User: The target is sex-regulated protein janus-A from Pancrustacea.

Target sequence: MNRLQLLSKGLRLIHKMSEEALAGVPLVHISPEGIFKYVMINVFDGGDASKAVIRGFADCTWHADIFEREEEVFKKLGLRAECPGGGRIEHNPEKKYLKVYGYSQGFGKADHAQTKRILATKYPDYTIEISDEGY

Starting nanobody, numbered sequentially: EVQLVESGGGVVQPGGSLRLSCAASGFSFSTGIAYWYRQAAGIERELIARITSNGYAYYVDSVKGRFTISRDNSENTMYLQMNSLRAEDTGLYYCAKLAPIAGGIISMKIWGQGTLVTVSS

Reply: All structures and binding changes here come from computation, not measurement.

User: Does Y35→F, in the binder's CDR1, strengthen its hold on the target?

Reply: Y35 has no reliable contacts, since the starting pose is uncertain. No, predicted binding gets weaker. The variant cannot be placed reliably either, so contacts don't explain the cost of losing the hydroxyl.

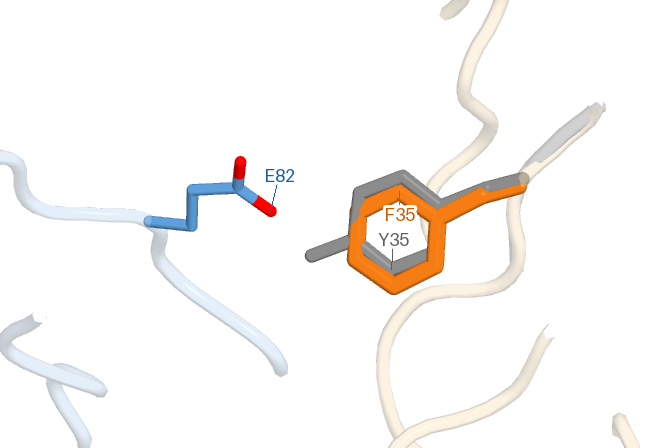
Y35→F near target E82, with the old binder overlaid on the new pose, the old side chain gray, the new orange and the target blue. The close-ups each come from a single predicted structure, whose polar contacts are dashed; some don't hold up in repeat predictions, and the text doesn't count them.

User: Does M108→L, in CDR3, make a better or a worse binder?

Reply: M108's partners are likewise unknown. A far better binder is predicted, and it becomes the running best. L108 rests against target L6, K9 and D48; its branched, less flexible side chain may help seat the loop.

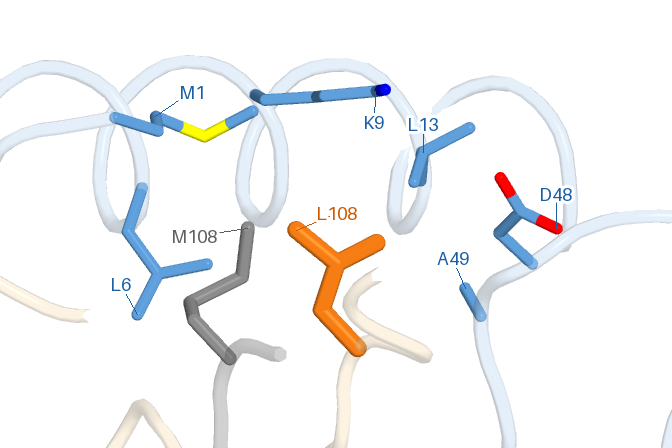
M108→L among target L6, K9, L13 and D48.

User: How does G104→S, in CDR3, fare against the running best?

Reply: G104's backbone hydrogen-bonds to target Q114. The variant is predicted to fare worse. S104 makes no lasting contact, binder G103 loses its bond to target R117, and binder I101 leaves target L6 and G10. The turn probably needs glycine's flexibility.

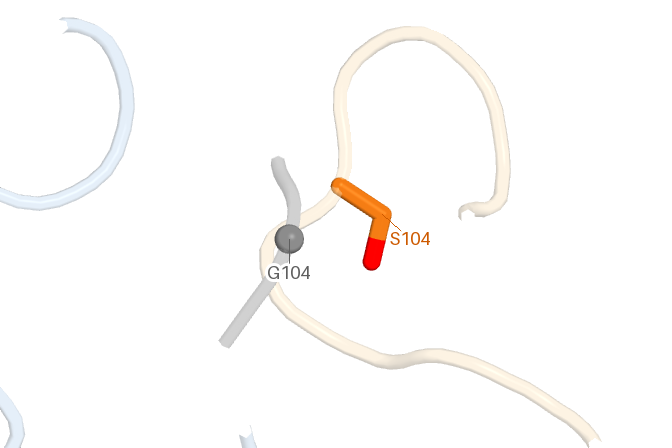
G104→S, with the old binder overlaid on the new pose and no target residue close enough to draw.

User: Would I33→M, in CDR1, give a stronger or weaker binder?

Reply: I33 lies against target C83 and P84. Stronger, by prediction, so this substitution is kept. M33 touches target E82 and P84, perhaps fitting better without a branch, although binder L98 and I101 lose some packing.

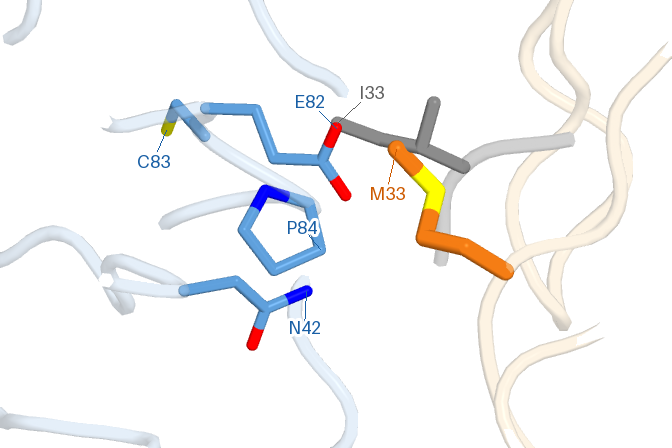
I33→M beside target E82, C83 and P84.

User: Does Y35→R/G103→Y strengthen the hold?

Reply: Y35 touches and hydrogen-bonds to target E82, while G103's backbone bonds to target R117. No, predicted binding gets far weaker. No dependable pose emerges, so contacts offer no explanation, and neither substitution can be blamed alone.

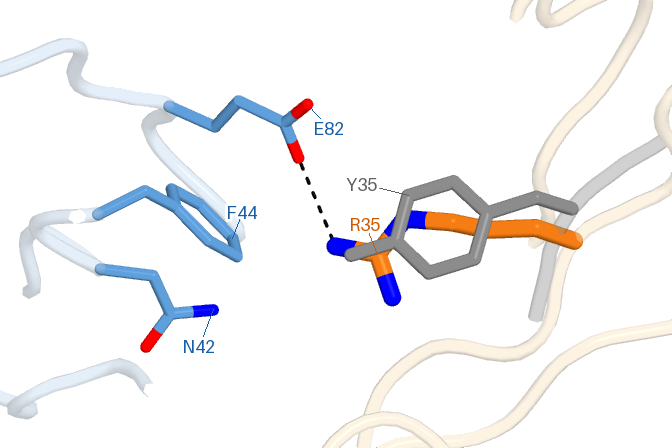
Y35→R near target N42, F44 and E82.

User: Does I105→M, in CDR3, make the binder better or worse?

Reply: I105 touches target L27 and pairs backbones with target A52. Worse, in the prediction. M105 keeps the pairing but loses L27, suggesting that isoleucine's shape matters.

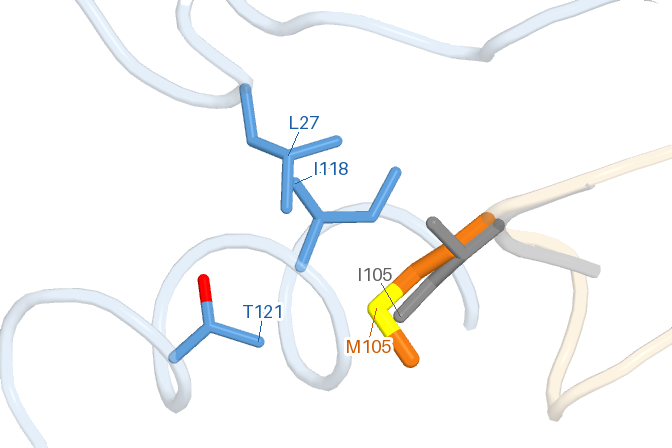
I105→M with target L27, I118 and T121.

User: How does T52→W, in CDR2, fare?

Reply: T52 sits against target P84. The variant is expected to fare far worse. W52 bonds to the backbone of target C83 and touches P84 and F107. However, binder N54 loses its bond to target K109, and binder Y56 leaves target F107 and G108. The bulky ring probably displaces its neighbours.

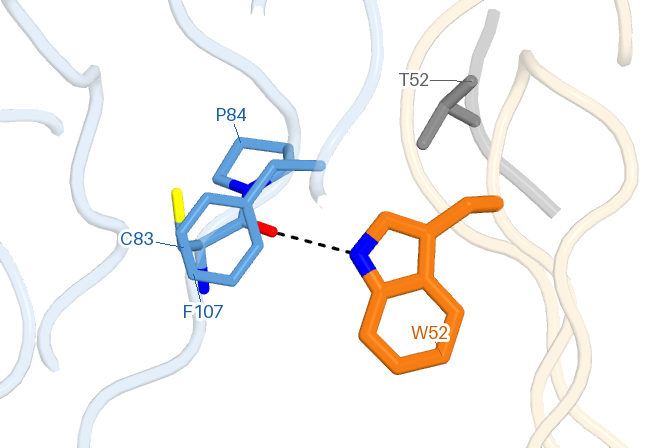
T52→W beside target C83, P84 and F107.

User: Would I105→L/S107→N bind more strongly or more weakly?

Reply: I105 touches target L27 and pairs with A52; S107 pairs backbones with target S50. More weakly, as modelled. Both pairings survive, L105 shifts to target I118 and T121, and N107 bonds to target N42, while binder I106 leaves target K51. Losing L27 again may matter, though this step cannot separate the substitutions.

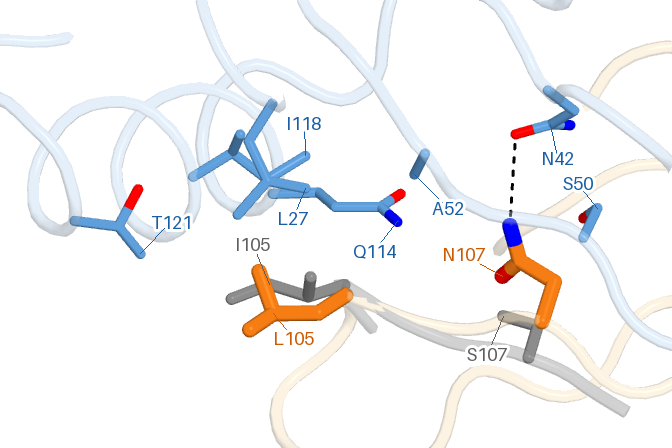
I105→L/S107→N among target L27, N42, S50, A52, I118 and T121.

User: Does M33→I/I106→L strengthen binding?

Reply: M33 touches target E82 and P84, and I106, in CDR3, touches target M17 and K51. No, predicted binding weakens. I33 retains only P84, L106 trades M17 for target I14, and binder T52 leaves P84. Isoleucine was already the poorer residue at 33, so the effect of L106 is unclear.

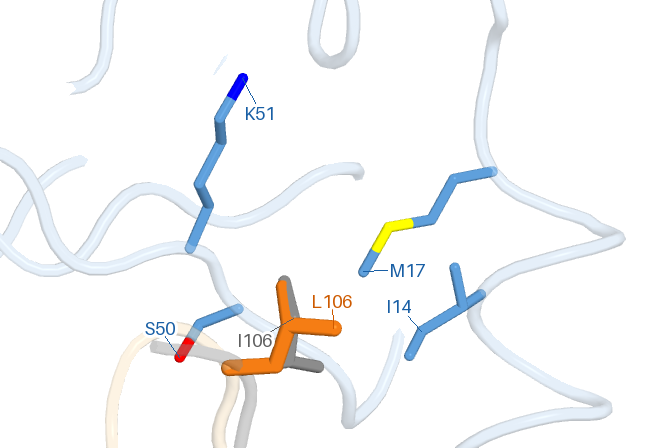
I106→L near target I14, M17 and K51.

User: Is the binder better or worse with Y56→L, in CDR2?

Reply: Y56 bonds to the backbone of target Q105 and lies along G106, F107 and G108. A worse binder is predicted. L56 reaches only F107, and binder T52 leaves target P84. A flat ring probably suits this glycine-rich loop, and leucine also lacks the hydroxyl.

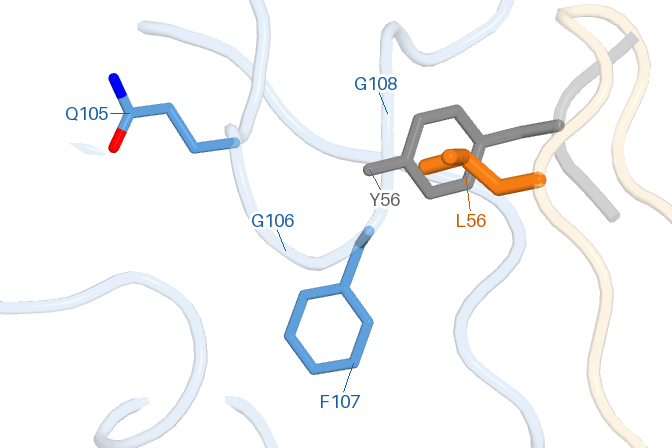
Y56→L beside target Q105, G106, F107 and G108.

User: How does R50→F/S107→F compare with the running best?

Reply: R50, in CDR2, only grazes target E82, and S107 pairs with target S50. The variant is predicted to fare far worse. Its placement is too uncertain to show which ring causes trouble, or why.

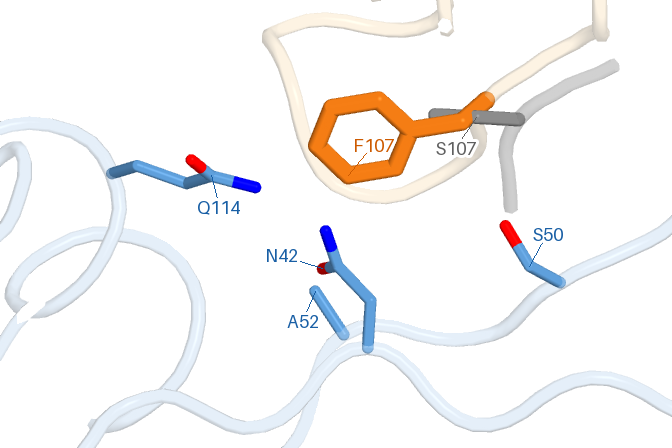
S107→F near target N42, S50, A52 and Q114.

User: Would T52→N/A99→L give a stronger or weaker binder?

Reply: T52 touches target P84, while A99, in CDR3, has no consistent partner. Stronger, by prediction, and both substitutions are carried forward. N52 bonds to the backbones of target P84 and K109, and L99 meets target L6. Binder N54 adds a bond to target A110, and binder K109 reaches target F44. Either the polar network or the hydrophobic packing could explain the gain.

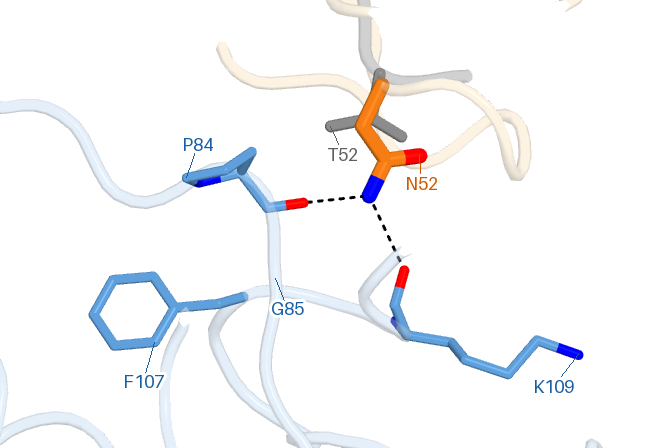
T52→N among target P84, G85, F107 and K109.

User: Does S53→H, in CDR2, tighten the hold?

Reply: S53 just brushes target D111. No, predicted binding stays roughly where it was, so serine remains. H53 lies against target A110 and D111, but binder N54 loses its bonds to target K109 and A110, plausibly an even trade.

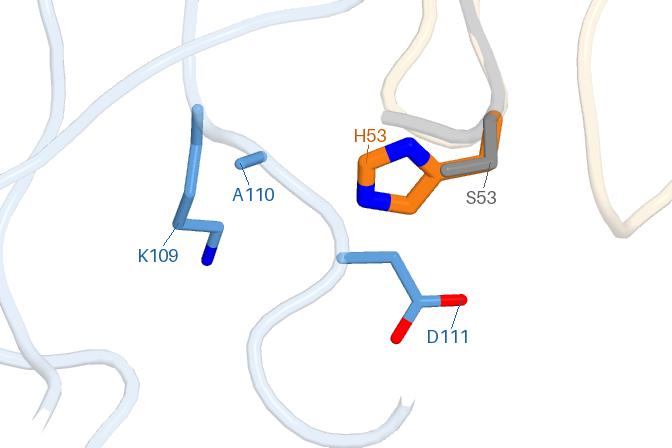
S53→H beside target K109, A110 and D111.

User: Does Y56→A make a better or a worse binder?

Reply: Y56 now bonds to the backbones of target Q105 and G106 and covers G106 through G108. A worse one, as computed. A56 only skims G106 and F107. Binder N52 and N54 find other contacts but lose their bonds to target K109 and A110, so tyrosine may also help position its neighbours.

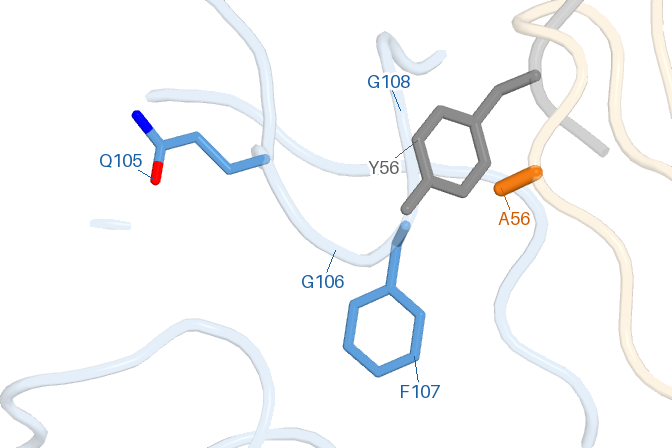
Y56→A with target Q105, G106, F107 and G108.

User: How does S107→Q fare?

Reply: S107 pairs backbones with target S50. The variant is predicted to fare about equally, so the running best stands. Q107 keeps the pairing and adds hydrogen bonds to target N42, S50 and Q114. These may only repay the cost of immobilizing a long polar side chain and stripping away its water.

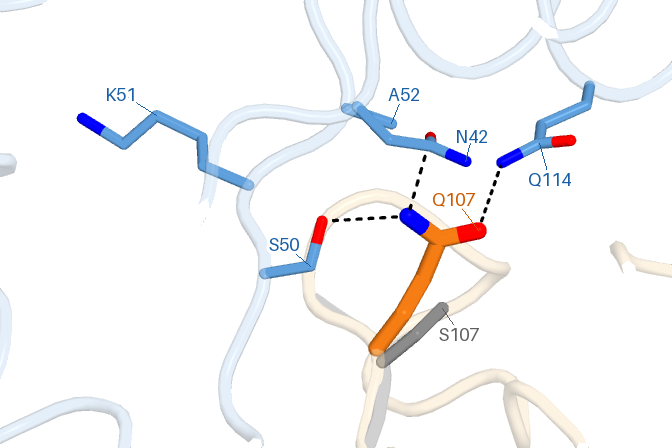
S107→Q among target N42, S50 and Q114.

User: Which design is best overall?

Reply: The one carrying I33→M/T52→N/A99→L/M108→L, which has a confidently modelled interface and is predicted to bind far better than the start.

Its sequence: EVQLVESGGGVVQPGGSLRLSCAASGFSFSTGMAYWYRQAAGIERELIARINSNGYAYYVDSVKGRFTISRDNSENTMYLQMNSLRAEDTGLYYCAKLLPIAGGIISLKIWGQGTLVTVSS

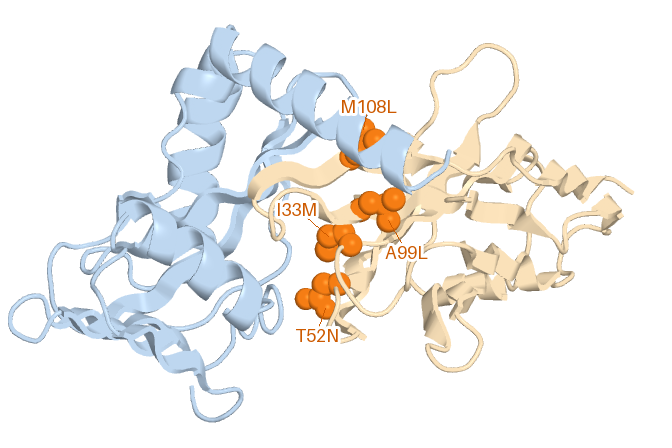
The whole final complex, with the target pale blue, the binder pale orange and side chains that differ from the start as orange spheres.

User: What does this target want from a binder?

Reply: The predictions favor a CDR3 that pairs backbones with the target, joining binder I105, S107 and K109 to target A52, S50 and D48. Hydrophobic side chains flank this pairing: L108 against target K9 and L13, I105 against target L27, and I106 against target I14 and M17. Leucine at 108 gives the clearest single gain. Binder G103 and G104 offer their backbones to target R117 and Q114, while 107 accepts serine or glutamine.

In CDR1, they favor flexible M33 on target P84, with Y35 bonding to target E82. In CDR2, they favor aromatic Y56 along target Q105 to G108, with the small amides N52 and N54 bonding to loop backbone. N52 is supported only jointly with L99, which touches target L6.

They disfavor tryptophan at binder position 52, serine at 104, methionine at 105 and loss of the ring at 56. Added contacts bring no predicted gain at 52 or 53 when they cost N54 its hydrogen bonding.